# A nanobody on an SCP2 sterol-binding domain

The binder covers a surface where the target's C-terminal tail meets a helix from near its N-terminus. Hydrophobic side chains form the middle of this patch, with lysine and arginine around the rim. The target is an SCP2 sterol-binding domain-containing protein from Actinomycetota, possibly just one domain of it, and the binder is a nanobody.

Target sequence: MASAAEVERSIRSLMKKLADASPAPDSIPDRTILCVLPDLKTAYRVELKKAKLRGLRKAETNEVTDARITARSDDLIALIDGRLGVAYAFLTGKVKIDAPASDLMMLRKLF

Starting nanobody: QVQLQESGGGLVQPGGSLRLSCAASGTDIRGTKMGWYRQAPGKERELVASINILGGTEYAESVEGRFTISRDNVKNTLYLQMNSLKPEDTAMYYCRDVVTDSWGQGTQVTVSS

In silico complex, binder last:
Amino acid sequence: MASAAEVERSIRSLMKKLADASPAPDSIPDRTILCVLPDLKTAYRVELKKAKLRGLRKAETNEVTDARITARSDDLIALIDGRLGVAYAFLTGKVKIDAPASDLMMLRKLF
Amino acid sequence: QVQLQESGGGLVQPGGSLRLSCAASGTDIRGTKMGWYRQAPGKERELVASINILGGTEYAESVEGRFTISRDNVKNTLYLQMNSLKPEDTAMYYCRDVVTDSWGQGTQVTVSS
């Protein structure tokens, strides 16, 4: 179980990695994303806009957003660091992704 | 429009090395997922290696530890360093931009004594 501070640092590192990659602004649809961490009993909200992540804040676990990602704190960090494979995590239930099918297909094309 | 041009293929002895290049235009390879695929005669095209927009890499089990995918963002060029080549690596190698589903023409790699 990681701390909230460690999770926040990891999400900010993802924001920087995506900004450095500079994908085309219209290659990814704009979305609000809730990242739910059951083991910390908290959630984080980020905005994906023009292919950049921004606006990281704590949120209630029931906040309504366009997409919802649920994972334990240490698994989320491992996913962001590349130590845990996305396909493996999805198939074993370590990450749950609630999003339209088109969004899941786009996610696979990028990651 | 995305254009991908592979080069660097050839004939090499077992145990040898080759470096494949894929020059891209019409896309910034930093902002997309790029991959190397290969097709041997009588077989389906298979993933060899990919690099995602965050720099994370994925390799086929058969090439792990021997091949390295990389990119030069200044030259907008994708590379595949192939070491310890085996006859089983003989195939046409293709570069792909996964987001646009764009493919190069391919470059032949032949590993034979």
């Amino acid at each position: 179980m990681a701390s909230a501070a460690e999770v926040e640092r990891s999400i900010r590192s993802l924001m920087k990695k995506l900004a450095d990659a500079s994908p085309a602004p219209d290659s990814i649809p704009d979305r609000t994303i809730l990242c739910v961490l059951p083991d910390l009993k908290t959630a984080y909200r980020v905005e994906l806009k023009k292919a950049k992540l921004r606006g990281l804040r704590k949120a209630e676990t029931n906040e309504v957003t366009d997409a919802r990602i649920t994972a334990r704190s240490d698994d989320l960090i491992a996913l962001i660091d590349g130590r845990l494979g996305v396909a493996y995590a999805f198939l074993t239930g370590k990450v749950k992704i609630d999003a339209p099918a088109s969004d899941l297909m786009m996610l696979r094309k990028l990651f | 429009q995305v254009q991908l041009q592979e080069s660097g293929g050839g004939l090499v002895q077992p145990g040898g090395s080759l470096r494949l290049s894929c020059a891209a235009s019409g896309t910034d390879i930093r902002g997309t997922k790029m991959g190397w695929y290969r097709q041997a005669p009588g077989k389906e095209r298979e993933l060899v290696a990919s690099i995602n927009i965050l720099g994370g890499t994925e390799y086929a089990e058969s090439v792990e530890g021997r091949f390295t995918i990389s990119r030069d963002n200044v030259k907008n060029t994708l590379y595949l360093q192939m070491n310890s080549l085996k006859p089983e690596d003989t195939a046409m190698y293709y570069c792909r931009d996964v987001v646009t589903d764009s493919w190069g023409q391919g470059t032949q790699v032949t590993v034979s004594s």

Numbering runs sequentially along each chain, not by an antibody scheme. Every structure and outcome here is a computed prediction, untested at the bench. Each step changes the incumbent, the best binder so far, and is compared with it.

## CDR1 and CDR2 along the helix and tail

Step 1 is R30Y + I53V. In CDR1, Arg30 rests against the target's Ala21. In CDR2, Ile53 lies on the target's Leu110 and Phe111, with a backbone-to-backbone hydrogen bond to Leu110. The pair is expected to hurt badly. No reliable binding arrangement emerges, and neither change can be singled out.

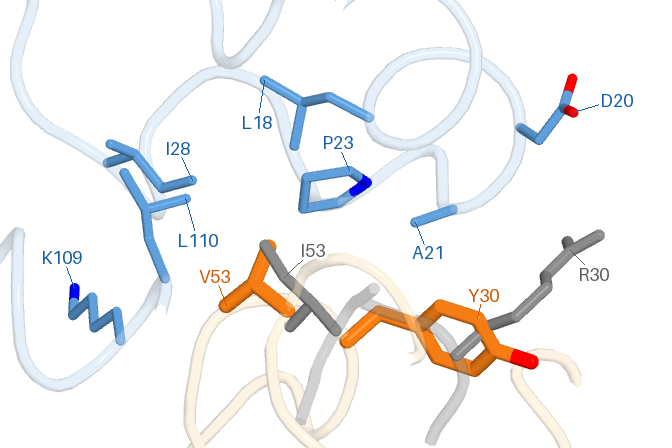
R30Y + I53V near target Ala21 and Leu110, with old side chains gray, new ones orange and target residues blue. In every panel, a dashed line is a polar contact in that particular model; the text follows the consensus of the predictions, so the two can differ.

Step 2, R30E + L54F, replaces the same arginine and a leucine that contacts target Leu14, Lys17 and Phe111. This is expected to reduce affinity. The binder shifts: Glu30 forms a salt bridge with target Lys17, while Phe54 reaches Leu79, Ile80 and Val86 and makes a backbone hydrogen bond with Gly82. Attractive new contacts may not repay a move from the original position.

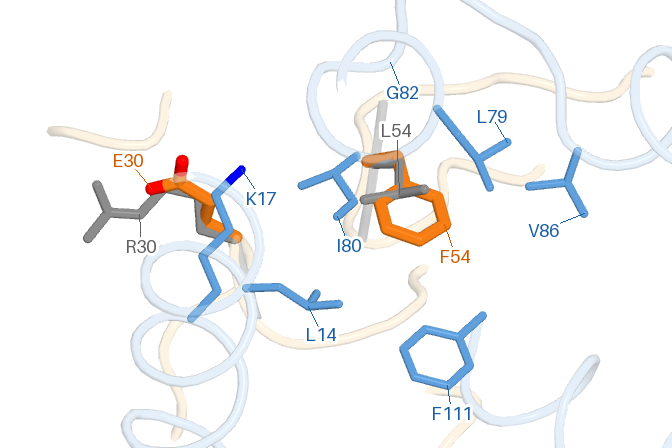
R30E + L54F among target Leu14, Lys17, Ile80 and Phe111, with the old binder laid onto the new pose.

Step 3 makes G31D, where the glycine only grazes target Ala21 and Pro23. The change is expected to hurt. Asp31 merely brushes Ser22 and Pro23, so it may add a charge at the interface with no partner to offset it.

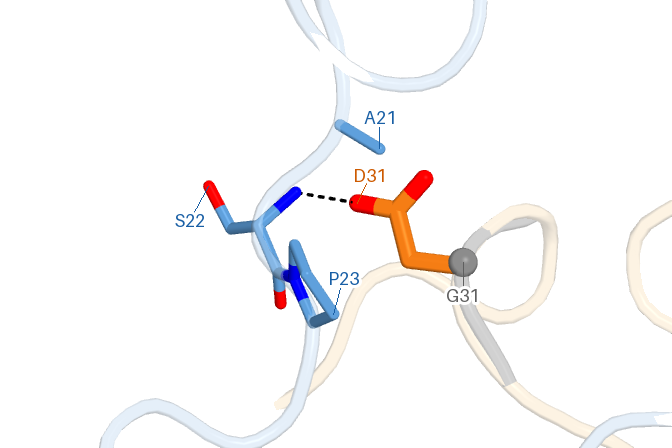
G31D beside target Ala21, Ser22 and Pro23, with the old binder laid onto the new pose.

Step 4, I53T + L54F, alters both CDR2 residues that touch target Phe111. A large loss of affinity is expected, and the complex cannot be modelled with confidence. A polar threonine may suit this oily patch poorly, though the phenylalanine could also be responsible.

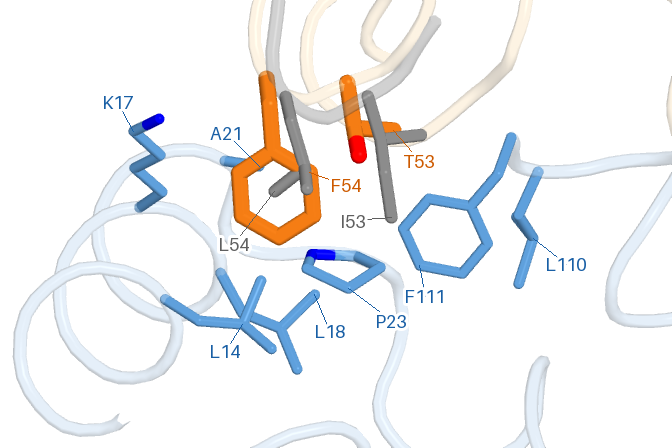
I53T + L54F near target Leu14, Leu110 and Phe111, with the variant laid onto the earlier design's pose.

In step 5, L54F + V99A, the leucine beside target Leu14 changes along with a CDR3 valine that leans on target Lys109 and Leu110. The combination is expected to hurt severely, leaving the binder's placement uncertain. Every design with Phe54 has lost ground, which hints that the ring is too bulky, but it never appears alone.

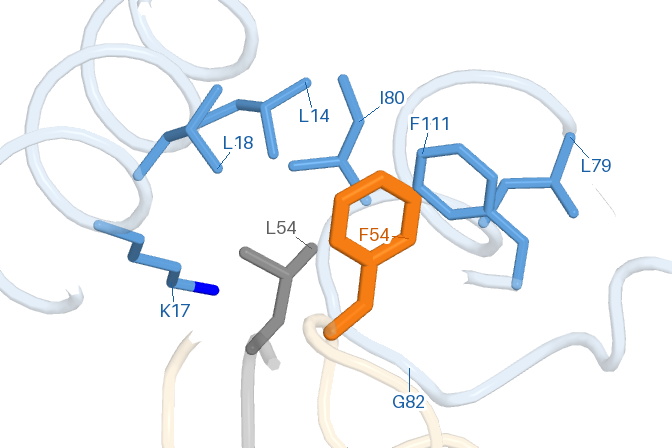
L54F among target Leu14, Lys17, Ile80 and Phe111.

Step 6 is G31R + I53L, at the glycine near target Pro23 and the isoleucine on Leu110. Affinity is expected to fall steeply, and no dependable pose is found. Either crowding at position 31 or altered branching at 53 could be the cause.

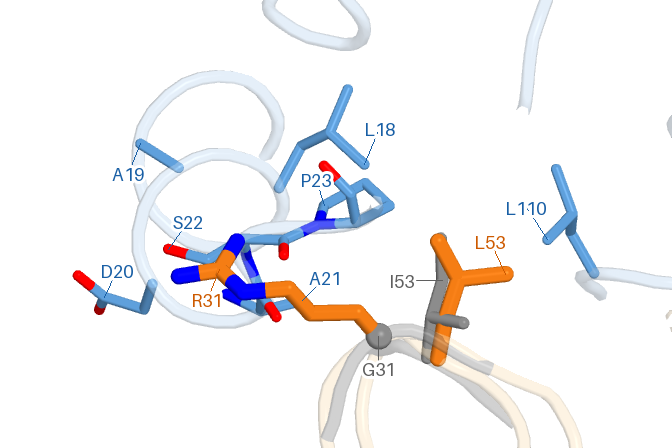
G31R + I53L near target Ala21, Pro23 and Leu110, with the variant laid onto the earlier design's pose.

## Around the terminal phenylalanine

Step 7 brings K33R + L54V. Lys33 lies along target Lys109, Leu110 and Phe111 and hydrogen-bonds to the backbone of Arg108, close to that residue's positive charge. Leu54 still touches Leu14, Lys17 and Phe111. The pair is expected to enhance affinity and becomes the incumbent. Arg33 bonds to the backbones of target Lys109 and Phe111, Val54 turns toward Ile80, Asp81 and Gly82, and the binder's Asp28 meets Ala21. Arginine's many hydrogen-bond donors plausibly suit the tail's exposed oxygens, although the credit cannot be divided.

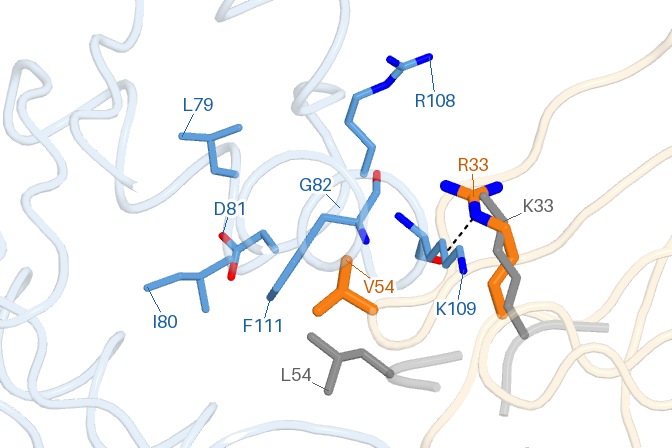
K33R + L54V with target Ile80, Arg108, Lys109 and Phe111.

Step 8, D28T + I53Y, replaces that aspartate on target Ala21 and the isoleucine on Leu110 and Phe111. It is expected to hurt greatly, and yields no trustworthy complex. Tyrosine may be too large for the site, but the threonine's part is unknown.

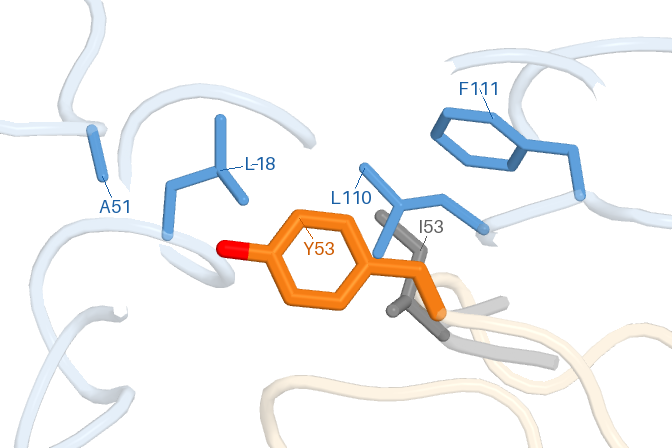
I53Y beside target Leu18, Leu110 and Phe111.

Step 9 tries G31D on the present incumbent, whose glycine skims target Ala21, Ser22, Pro23 and Leu110. This time the change is expected to reduce affinity sharply, with no convincing pose. Since Asp and Arg both appear in losing designs, limited room or a need for glycine's flexibility is a likelier explanation than the sign of the charge.

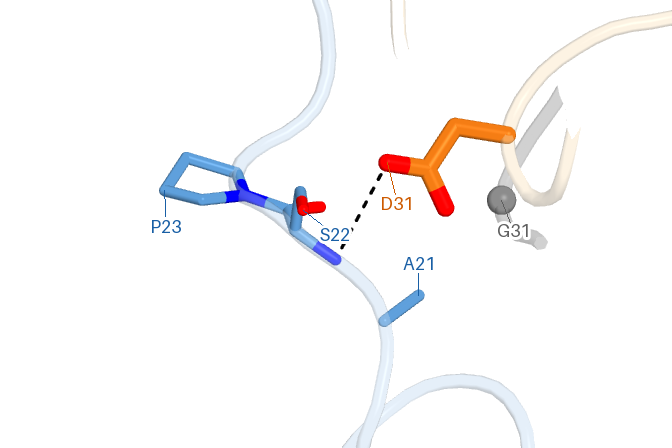
G31D next to target Ala21, Ser22 and Pro23.

Step 10 makes I53V alone, trimming a methyl group from the side chain on target Leu110 and Phe111. That is expected to hurt. Val53 keeps both contacts and the backbone bond, while the binder's Asp28 gains a hydrogen bond to target Ser22 and Val54 leaves Asp81. These contacts do not clearly explain the loss; valine may simply fill the space less well.

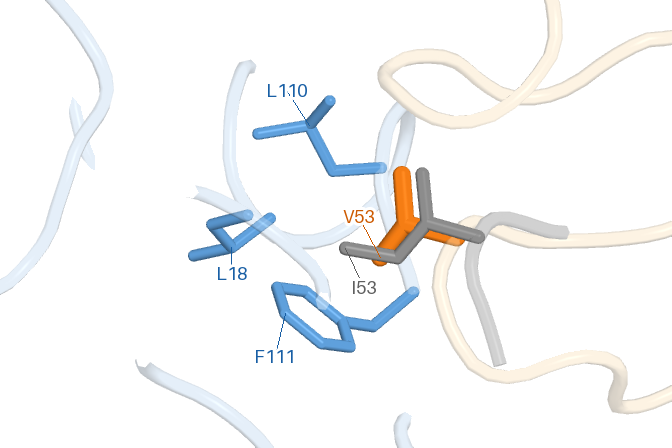
I53V with target Leu18, Leu110 and Phe111.

## The charged rim and its neighbors

Step 11 is V98Y, at a CDR3 valine that touches target Lys109. The change is expected to help, and it is carried forward. Tyr98 stays on Lys109, where its ring probably covers more of the lysine's long side chain. The binder's Arg33 also rearranges, giving up its earlier hydrogen bonds for a backbone-to-backbone bond with Lys109 and contact with Arg108 and Leu110.

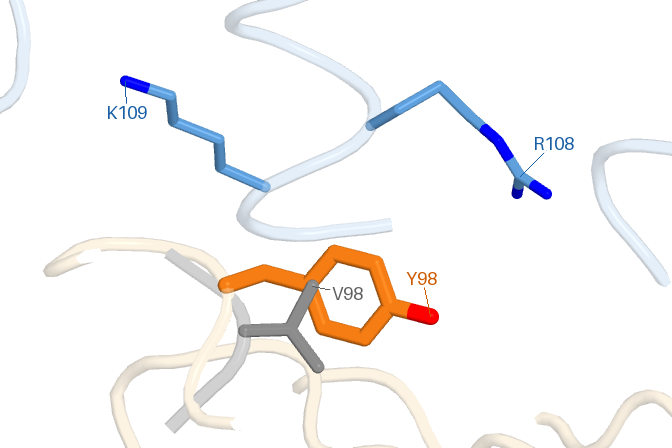
V98Y beside target Arg108 and Lys109.

Step 12 combines R30K + V54L. Arg30 now bonds to the backbone of target Asp20 as well as touching Ala21, and Val54 contacts Ile80 and Phe111. Together the changes are expected to enhance affinity, giving a new incumbent. Lys30 preserves the arginine's contacts, Leu54 adds target Leu14 and Lys17, and the binder's Val99 reaches Ser27. Leucine's longer reach is a plausible reason, but neither change is isolated.

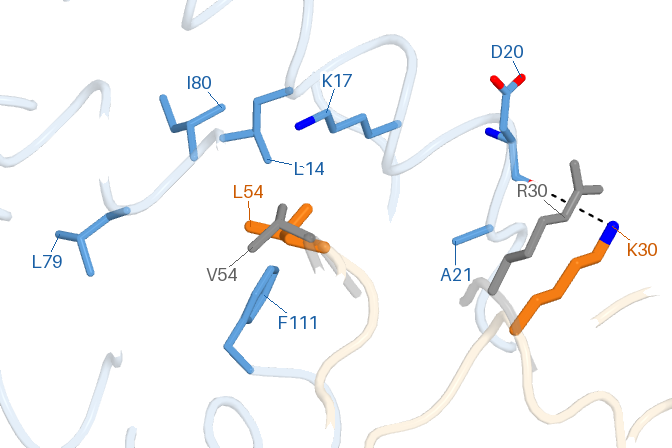
R30K + V54L with target Leu14, Lys17, Asp20, Ala21, Ile80 and Phe111.

Step 13, T32Q, concerns a threonine in only slight contact with target Lys109 and Leu110. It is expected to hurt substantially. Gln32 finds no lasting partner, and the binder loses the hydrogen bonds from Arg33 to target Lys109 and from Asn52 to Phe111. Threonine may matter by holding its neighbors in position.

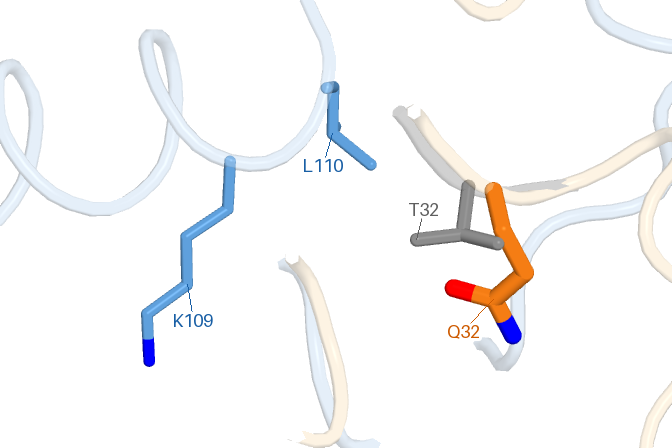
T32Q near target Lys109 and Leu110.

Step 14 makes Y98I, replacing the ring on target Lys109. A major drop in affinity is expected. Ile98 hardly reaches the lysine, and the binder's Arg33 and Ile53 lose their backbone bonds to the tail. Like valine, isoleucine branches near the backbone and seems a poorer partner here than a long, flat side chain.

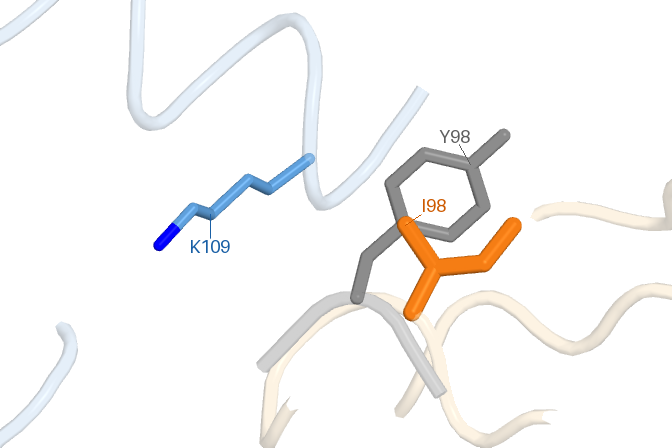
Y98I beside target Lys109.

## The contacts flanking the tail

Step 15 is N52L + V99D. Asn52 touches target Phe111 and hydrogen-bonds to its backbone, while Val99 contacts Ser27 and Lys109. The pair is expected to hurt heavily, and the binder has no credible placement. Leucine's side chain cannot form that bond and aspartate puts charge in a nonpolar residue's place, so either could be at fault.

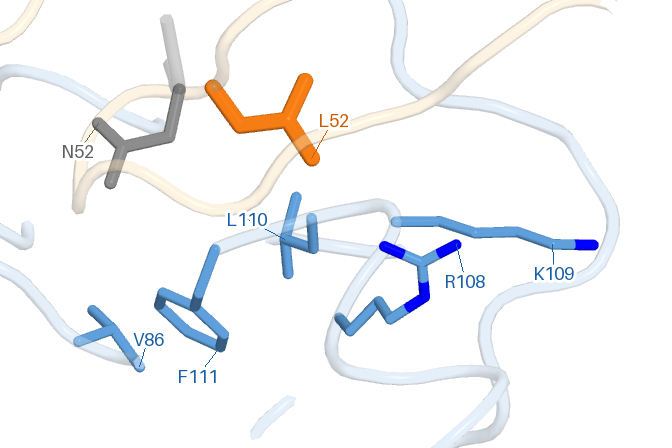
N52L near target Val86, Arg108 and Phe111.

Step 16, T32V + Y98E, changes the threonine at the edge of target Lys109 and Leu110 and the tyrosine on Lys109. Affinity is expected to decline. Val32 stays at the margin, and Glu98 touches the lysine without forming a salt bridge. The binder's Leu54 also loses target Lys17, and Val99 loses Ser27. An opposite charge may be no substitute for the ring, though the missing threonine hydroxyl could matter too.

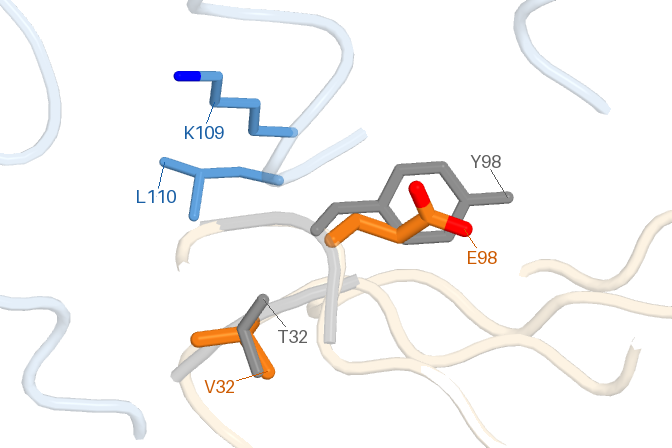
T32V + Y98E with target Lys109 and Leu110.

Step 17 makes K30L + E58Q. Lys30 bonds to the backbone of target Asp20, and Glu58 both bonds to the backbone of Ala87 and forms a salt bridge with Arg108. This is expected to reduce affinity considerably. Leu30 retains only the Ala21 contact, Gln58 just skims Ala87, and the binder's Asn52 loses its bond to Phe111. Polar anchors vanish on both sides of the patch, and either loss could account for the result.

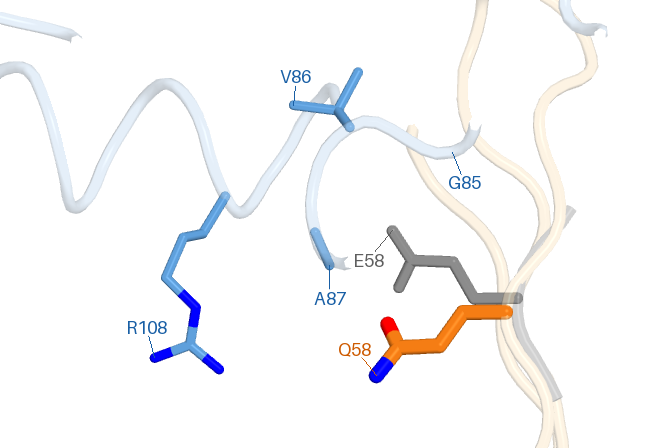
E58Q near target Val86, Ala87 and Arg108.

## What this surface asks of a binder

The best design comes from step 12 and carries R30K + K33R + V98Y, with position 54 back at leucine. Its interface is modelled confidently, and it is expected to bind far better than the starting nanobody.

Final nanobody: QVQLQESGGGLVQPGGSLRLSCAASGTDIKGTRMGWYRQAPGKERELVASINILGGTEYAESVEGRFTISRDNVKNTLYLQMNSLKPEDTAMYYCRDYVTDSWGQGTQVTVSS

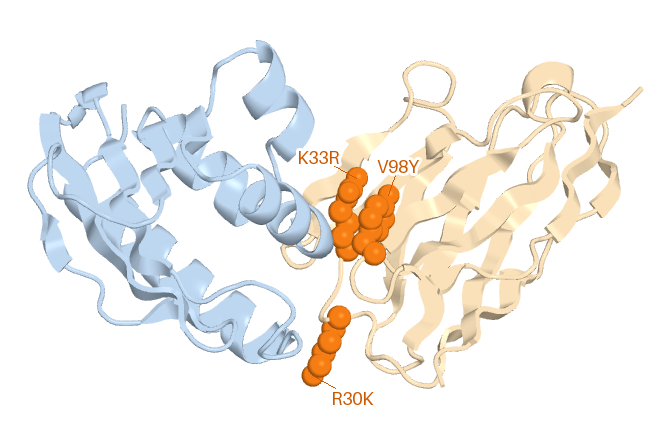
The final complex, with the target pale blue, the binder pale orange and side chains that differ from the start as orange spheres.

At the center, the predictions favor well-fitted aliphatic side chains: the binder's Ile53 on target Leu110 and Phe111, and Leu54 among Leu14, Lys17, Ile80 and Phe111. Along the target's tail, they favor Arg33 and Asn52 bonding to the backbone, with an aromatic Tyr98 and a nonpolar Val99 against Lys109. At the edges, they favor a long, basic residue at 30 for the Asp20 backbone and an acidic Glu58 for Arg108. Support for positions 30, 33, 52, 54, 58 and 99 comes only from paired changes.

The predictions argue against aspartate in place of Gly31, glutamine in place of Thr32, shortening Ile53 and a branched aliphatic residue at 98. Less directly, they disfavor aromatic rings at 53 and 54 and the removal of polar anchors from the rim.